The target is TsaE, a tRNA threonylcarbamoyladenosine biosynthesis protein from Aeriscardovia sp.

Target sequence: MAEEVKVKTCGVRETKKLGAILAPFLSPGDLLILRGPLGAGKTTFTQGLGEGLEAERPIISPTFTLAREVKVKFKGGREGLLIHVDAWRLKAQGGDIFEEFEALGIEDDFEGNSALVVAEWGDGVAEALSDRILYVDFARDPEKESERLISFTPKGFRALGDFKKKAEEVFGNSVD

Starting minibinder: SISFEDLLLLIVVFKAFPNPSPKAFEAFERLLEELNEEQREIVRAFFPDEFEERMEEFRAERRAAQ

Folding the sequences together gives this model.
Amino acid sequence: MAEEVKVKTCGVRETKKLGAILAPFLSPGDLLILRGPLGAGKTTFTQGLGEGLEAERPIISPTFTLAREVKVKFKGGREGLLIHVDAWRLKAQGGDIFEEFEALGIEDDFEGNSALVVAEWGDGVAEALSDRILYVDFARDPEKESERLISFTPKGFRALGDFKKKAEEVFGNSVD
Amino acid sequence: SISFEDLLLLIVVFKAFPNPSPKAFEAFERLLEELNEEQREIVRAFFPDEFEERMEEFRAERRAAQ
């Protein structure tokens, strides 16, 4: 009950800000699974994570790669990687799937023990692969086009109390 | 078979988190048995020798722990 956090955001700026607020609470070895329909704010939120983790480059949608790694700084200045995974646009348009995987750039230069993985999809196997998962669910309000309900559900992840307090400082009554 | 989205996460997690728990390794073995041939070829392309070596080490450790 106290483990889940829900935040209403309005527009791109607020969704990005929410990602930046979460970022200091993340560590290497964490797996974030982002769920929700196309356009619900998953990539915008990830861009906010990158900003909060002082990413060396802006987070770009990996729609022309299956995964993209960016150097970041975790709490205490610990250097590492944010690996952004998005298989939404994994497609069979005239090419075979093997070539899509190769051409879309899963790099061999990942360094272990220093990475945060943020995946837009893959929830079917996440719990088999990791003991430290944060689910982030994005829902649209049918009556308020710019509003998003973003729900944070830990699975073996850390307690969200301090994150919730920080979110309340910015979003007030939009946090539950 | 598994979805290609799940296959992608499997590959990324194994590269990013090189010291999986015994439970994660067991789940990974089960997922590998669900792969069709195309998916197996993709996995082999990303984990040619390292994957088999890590799986053998895990199996040996699991057997010794029982």
């Amino acid at each position: 009950m106290a483990e889940e956090v829900k935040v209403k955001t309005c527009g791109v700026r607020e969704t990005k800000k929410l990602g930046a607020i979460l970022a200091p609470f993340l560590s290497p070895g964490d797996l974030l699974i982002l769920r929700g329909p196309l356009g619900a704010g998953k990539t915008t939120f990830t861009q906010g994570l990158g900003e909060g983790l002082e990413a060396e480059r802006p987070i770009i949608s990996p729609t022309f790669t299956l995964a993209r790694e960016v150097k970041v700084k975790f709490k205490g200045g610990r250097e590492g990687l944010l690996i952004h995974v998005d298989a939404w646009r994994l497609k069979a348009q005239g090419g075979d799937i093997f070539e899509e995987f190769e051409a879309l750039g899963i790099e061999d230069d990942f360094e272990g023990n220093s990475a945060l993985v943020v995946a837009e999809w893959g929830d079917g196997v996440a719990e088999a692969l990791s003991d430290r998962i944060l689910y982030v669910d994005f829902a649209r309000d049918p009556e308020k086009e710019s509003e998003r309900l973003i729900s944070f559900t830990p699975k073996g992840f850390r307690a969200l109390g301090d994150f919730k307090k920080k979110a309340e400082e910015v979003f007030g009554n939009s946090v539950d | 078979s598994i979805s290609f989205e799940d296959l992608l996460l499997l590959i990324v997690v194994f590269k990013a988190f090189p010291n999986p728990s015994p439970k994660a390794f067991e789940a990974f073995e089960r997922l590998l048995e669900e792969l069709n041939e195309e998916q197996r070829e993709i996995v082999r392309a990303f984990f040619p020798d390292e994957f088999e070596e890590r799986m053998e080490e895990f199996r040996a450790e699991r057997r010794a722990a029982q």

Every structure and binding effect described here was computed, not measured.

The first candidate combined L7V and L31A. The binder's first-helix Leu7 had grazed the target's Phe101, while its second-helix Leu31 lay against target Val125 and Leu129. The pair was predicted to bind more weakly. Neither smaller side chain held a steady contact, suggesting lost hydrophobic packing, and the starting design remained the template for further replacements.

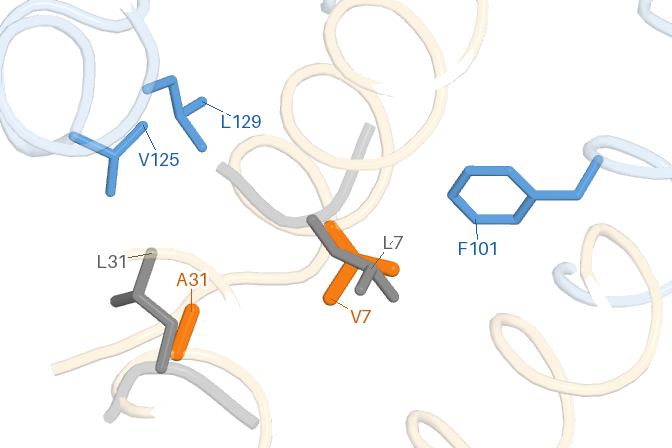
L31A and L7V near target Phe101, Val125 and Leu129, with old side chains gray, new ones orange and target residues blue. The close-ups each come from a single predicted structure, whose polar contacts are dashed; only those that persist from model to model count as bonds in the text.

Next came D6G, F17N and S21D. Asp6 had touched the target's Gly124 and Val125, the loop residue Phe17 its Gly29 and Val117, and Ser21, faintly, its Asp131. The calculation disfavored the set. Gly6 and Asn17 only skimmed the surface, and Asp21 put a negative charge beside target Asp131, so lost packing and repulsion may both have contributed.

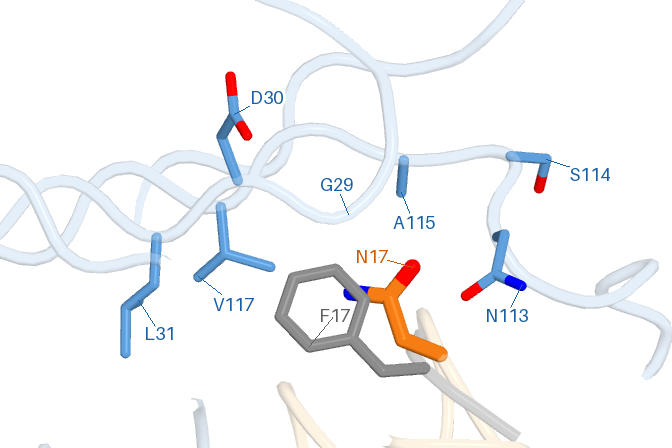
F17N with target Gly29, Asn113, Ala115 and Val117.

F17V changed the same loop residue, alongside E38F in the third helix, where glutamate had met the target's Ile97. This was expected to reduce affinity sharply. Phe38 added contact with target Phe98, but Val17, probably too short, kept no steady partner.

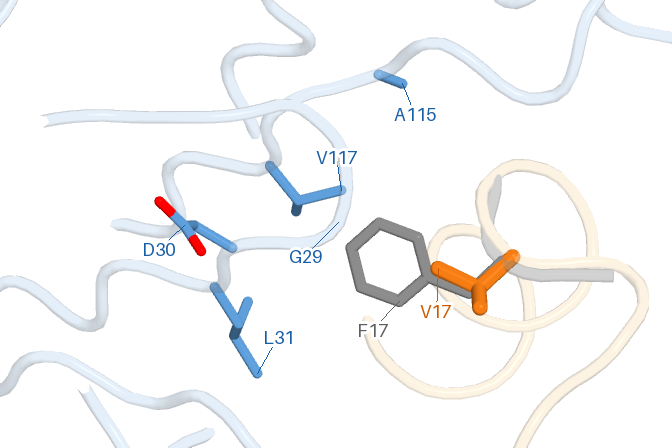
F17V with target Gly29 and Val117.

Then came S21H, F28V and E38A. Ser21 and Phe28 had just brushed the target's Asp131 and Leu129, respectively, and Glu38 had rested on its Ile97. The candidate was strongly disfavored by the calculation. No reliable bound arrangement emerged, leaving the cause unclear.

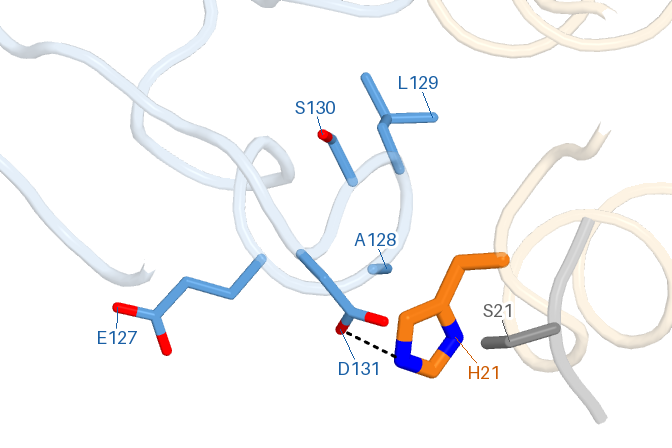
S21H near target Ser130 and Asp131.

F17Q revisited the ring lying on target Gly29 and Val117, while I42V shortened a third-helix residue touching target Phe98 and Phe101. Together they were expected to hurt binding. Val42 kept both partners, whereas Gln17 traded its packing for a hydrogen bond to the backbone of target Leu129, perhaps a poor exchange.

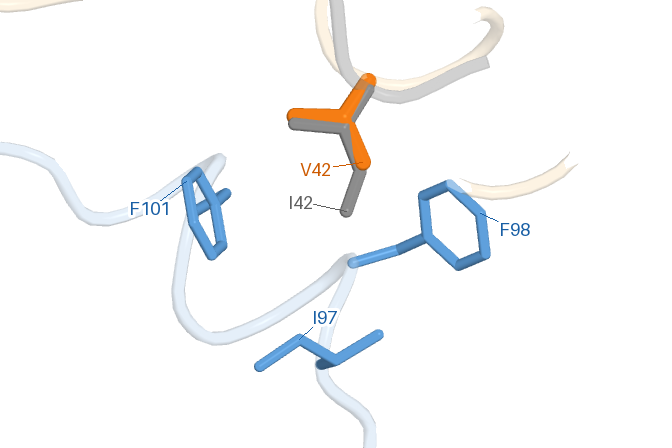
I42V with target Ile97, Phe98 and Phe101.

Another candidate carried K15R, K23R and A24V. Lys15, in the first helix, had touched the target's Ile106 and Phe110 and formed a salt bridge with its Asp108. In the second helix, Lys23 had no steady partner, and Ala24 scarcely reached target Ala128 and Leu129.

This design was predicted to bind more tightly and became the template. Arg15 hydrogen-bonded to the backbone of target Ile106. Arg23 bonded to the target backbone at Glu127 and Ser130 and formed a salt bridge with its Asp131, while Val24 settled against its Leu129 and Ser130. Arginine's reach and multiple hydrogen-bond donors plausibly suited these acidic edges, though no replacement was tested alone.

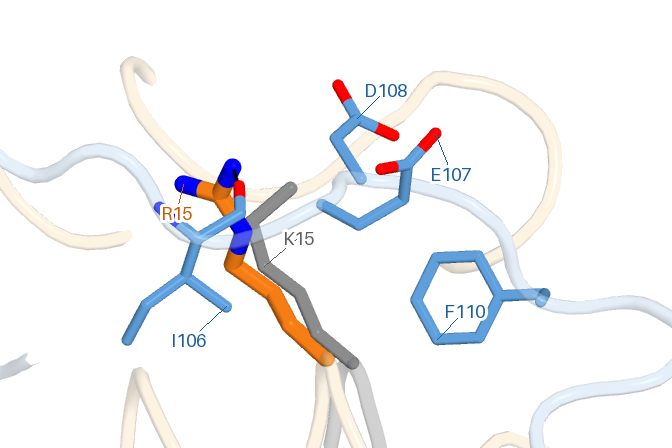
K15R with target Ile106, Glu107, Asp108 and Phe110.

I42V returned, now with E52F. Ile42 had contacted the target's Ile97, Phe98 and Phe101, and Glu52, in the fourth helix, had no steady partner. The calculation favored the pair, and both were carried into the template. Val42 retained target Ile97 and Phe101, while Phe52 stayed off the interface. These contacts did not explain the gain, although packing shifted along the binder's first helix.

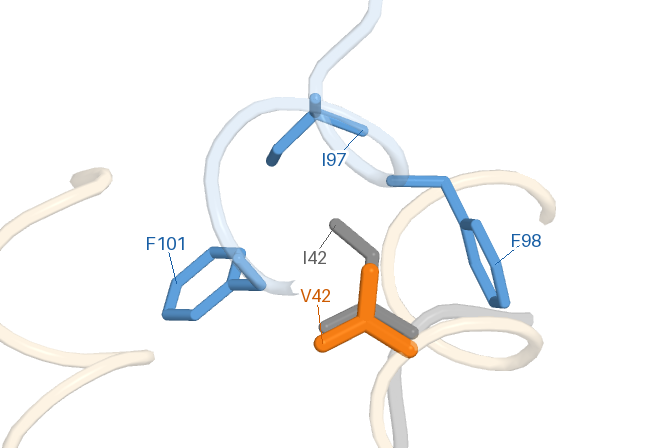
I42V beside target Ile97, Phe98 and Phe101.

L7F, A16L and A45T each added bulk. Leu7 had rested on the target's Phe101 and Ala45 on its Phe98, while Ala16 lightly touched several target residues, including Ile83 and Val117. The combination was expected to hurt greatly. It gave no dependable complex; crowding was one possible cause.

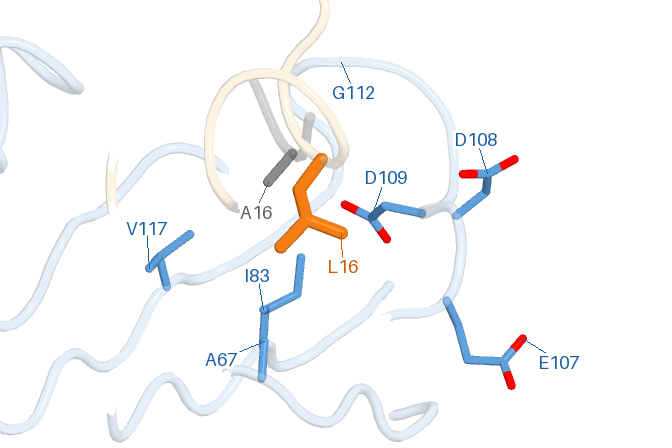
A16L near target Ile83, Gly112 and Val117.

I11F and S21Y introduced rings where Ile11 had met the target's Phe101 and Ile106, and Ser21 now hydrogen-bonded to its Asp131. Binding was predicted to be much weaker. Phe11 exchanged target Phe101 for Leu104, and Tyr21 found no steady partner. Either the shifted packing or the missing bond could have mattered.

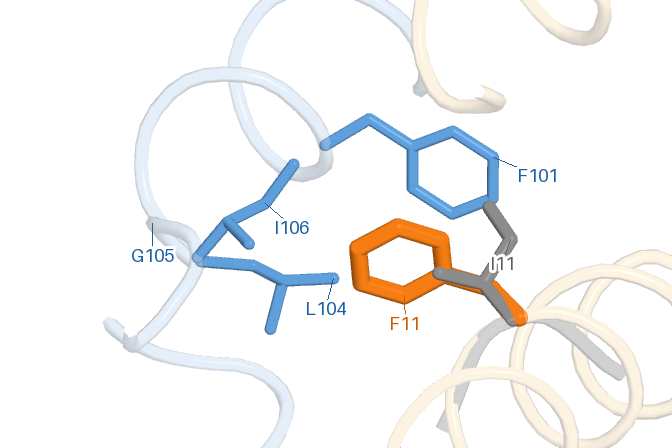
I11F with target Phe101, Leu104 and Ile106.

F14M, F28Y and L35M followed. Phe14 had leaned on the target's Leu129, Phe28 had grazed its Ala128, and Leu35, in a loop, had no steady contact. These replacements were expected to reduce affinity. Tyr28 reached target Leu129, but neither methionine engaged the target, so the ring at 14 may have been missed.

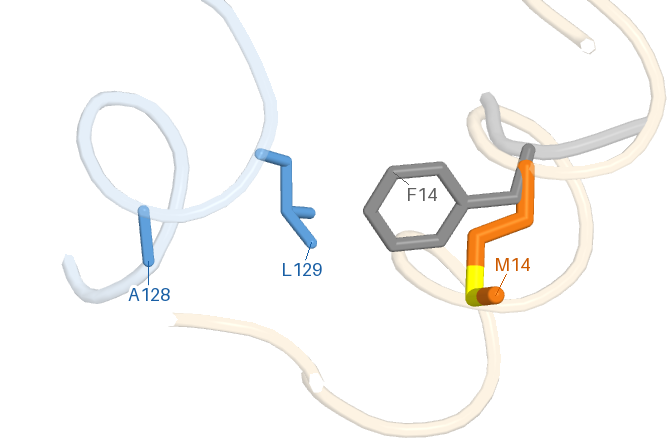
F14M near target Ala128 and Leu129.

The next candidate made L10A, L31E and the reversion V42I. Leu10 had covered the target's Val125 and Leu129, Leu31 only brushed its Ala128, and Val42 met its Ile97 and Phe101. Predicted binding was essentially unchanged, and the template stayed. Ala10 kept only target Leu129, Glu31 remained marginal, and Ile42 regained target Phe98. These positions were apparently tolerant, or their effects cancelled.

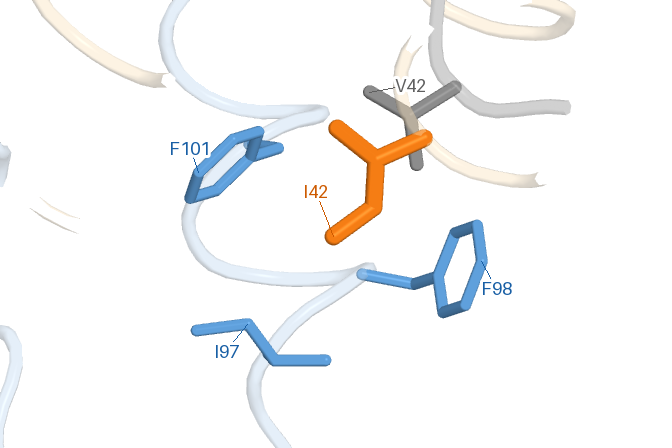
V42I with target Ile97, Phe98 and Phe101.

F17L, L31T and F46L came together. Phe17 had lain across the target's Gly29, Asp30, Ala115 and Val117, and Leu31 had skimmed its Ala128. Phe46, in the third helix, had spanned target Phe98, Phe101, Glu102 and Glu107. The calculation heavily disfavored this candidate. Its placement was uncertain, but losing two broad aromatic surfaces was a plausible cause.

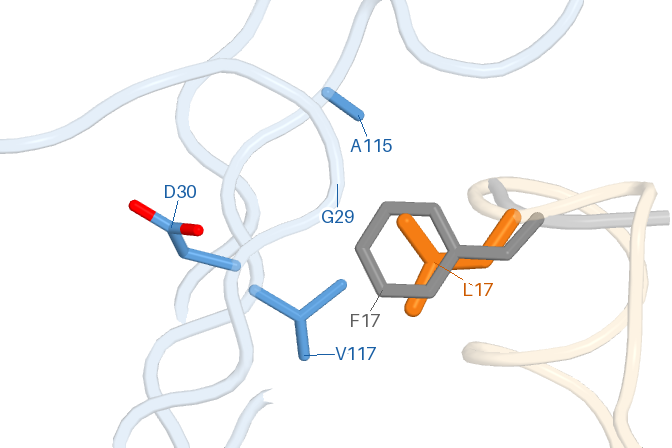
F17L with target Gly29, Asp30, Ala115 and Val117.

V13A shrank a residue touching the target's Leu129, and A45L enlarged one touching its Phe98. The design was predicted to bind far more weakly. Ala13 still reached its partner, but Leu45 lost steady contact, and Arg15 lost its bond to the backbone of target Glu107. As with threonine earlier, position 45 may have lacked room for more than alanine.

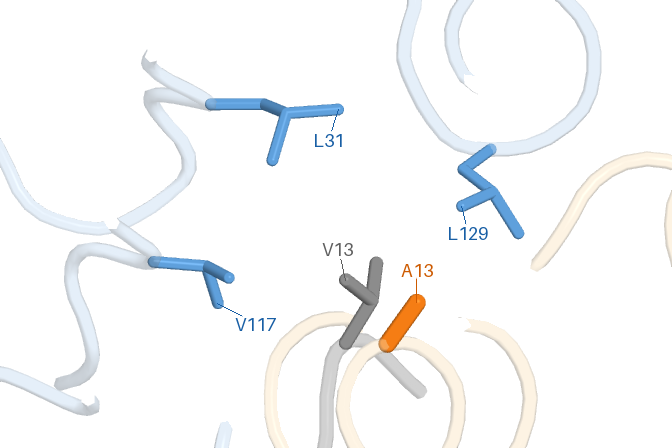
V13A with target Leu31, Val117 and Leu129.

E5D was paired with E41N. Glu5, in the first helix, had touched the target's Ala87 and Trp121, with a backbone hydrogen bond to the latter and a salt bridge to its Lys91. Glu41 had barely reached target Phe98. A large drop in affinity was expected. Asp5 kept the packing but neither polar link, and Asn41 had no steady contact. Aspartate offered the same charge but probably too little reach.

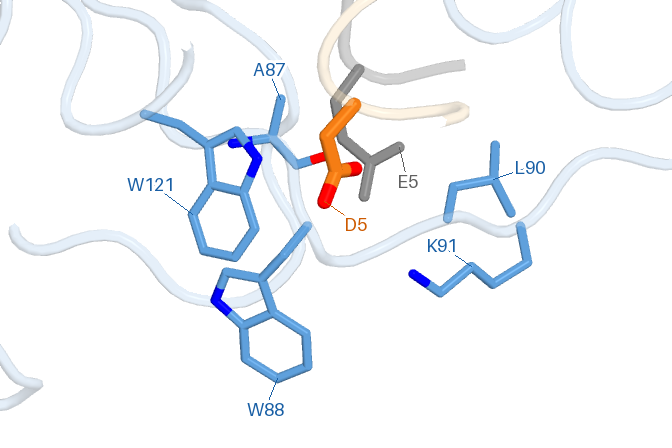
E5D with target Ala87, Lys91 and Trp121.

L9F and L10I altered first-helix neighbours. Leu9 had nestled against the target's Ala119, Trp121, Gly122 and Leu129, and Leu10 against its Val125 and Leu129. The pair was expected to hurt considerably. Phe9 reached further, to target Leu31, Ile33 and Val85, but Ile10 lost target Val125, and binder residues 11, 12 and 15 also lost contacts. The larger ring may have unseated the helix.

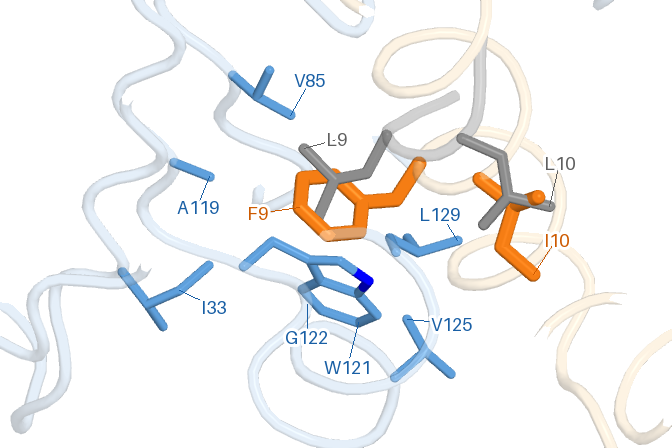
L9F and L10I with target Ile33, Val85, Val125 and Leu129.

R15V, S21K and R23K changed three polar contacts. Arg15 had bonded to the target backbone at Ile106 and Glu107, Ser21 to target Asp131, and Arg23 to target Glu127, Ser130 and Asp131. Much weaker binding was predicted. No trustworthy arrangement was found, though valine's side chain could not have supplied arginine's hydrogen bonds.

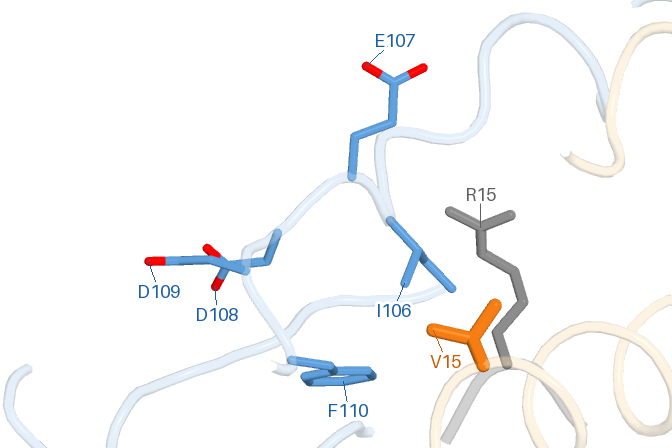
R15V with target Ile106, Glu107 and Phe110.

L10I and L31E reappeared with A27V. Leu10 had touched the target's Val125 and Leu129, while Ala27 sat on its Ala128 and Leu31 grazed that same residue. The calculation strongly disfavored the trio. Ile10 kept only target Leu129, Val27 gained target Val125, and Glu31 hardly engaged. Binder Leu7 and Ile11 both lost target Phe101. Since Glu31 and a smaller residue at 10 had appeared in a neutral candidate, the two branched side chains were the likelier disturbance.

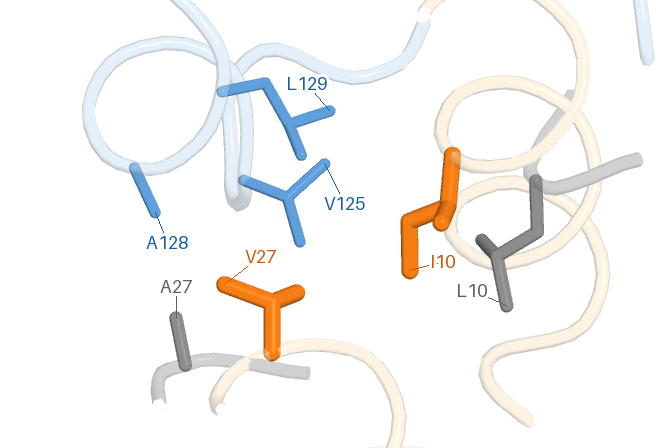
A27V and L10I with target Val125, Ala128 and Leu129, the old binder overlaid on the new pose.

F4I, L7F and F46L changed three residues around the target's Phe101. All had touched it, with Phe4 also meeting target Leu90, Ile97 and Glu100, and Phe46 target Phe98, Glu102 and Glu107. They were expected to reduce affinity severely. The model gave no credible pose, possibly because this hydrophobic cluster had been disrupted.

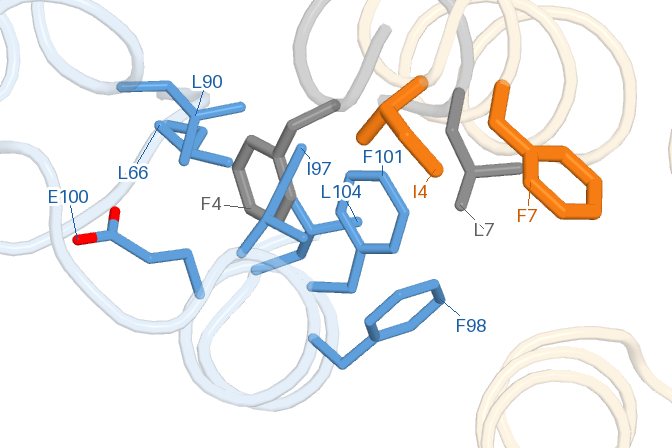
F4I and L7F with target Leu90, Ile97, Glu100 and Phe101.

The best design overall carried K15R, K23R, A24V, I42V and E52F. It had a confidently modelled interface and was predicted to bind far more tightly than the starting minibinder.

Final sequence: SISFEDLLLLIVVFRAFPNPSPRVFEAFERLLEELNEEQREVVRAFFPDEFFERMEEFRAERRAAQ

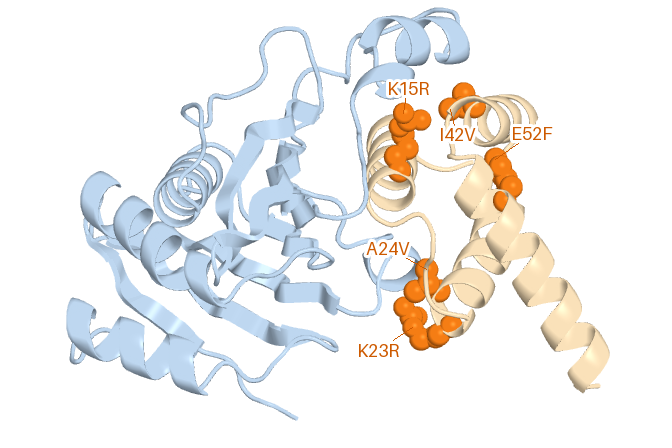
The final complex, with the target pale blue, the binder pale orange and side chains differing from the start as orange spheres.

For this target, the predictions favored a hydrophobic first helix with polar anchors at the edges. Binder Phe4, Leu7, Leu8 and Ile11, joined by valine or isoleucine at 42 and Phe46, surrounded target Phe101. Binder Leu9, Val13, Phe14 and Val24 gathered around target Leu129. Phenylalanine was preferred at 17, over target Gly29 and Val117, as every candidate replacing it fared worse.

The favored polar residues were Glu5, long enough to reach target Lys91; Arg15, bonding to the target backbone at Ile106 and Glu107; and Ser21 with Arg23, addressing target Asp131.

The predictions argued against enlarging the binder's alanines at 16, 27 and 45, putting rings at 7, 9 or 11, removing rings at 4, 14, 17 or 46, shortening Glu5, or placing an acid beside target Asp131. Because every candidate combined replacements, these preferences remain inferences rather than isolated effects.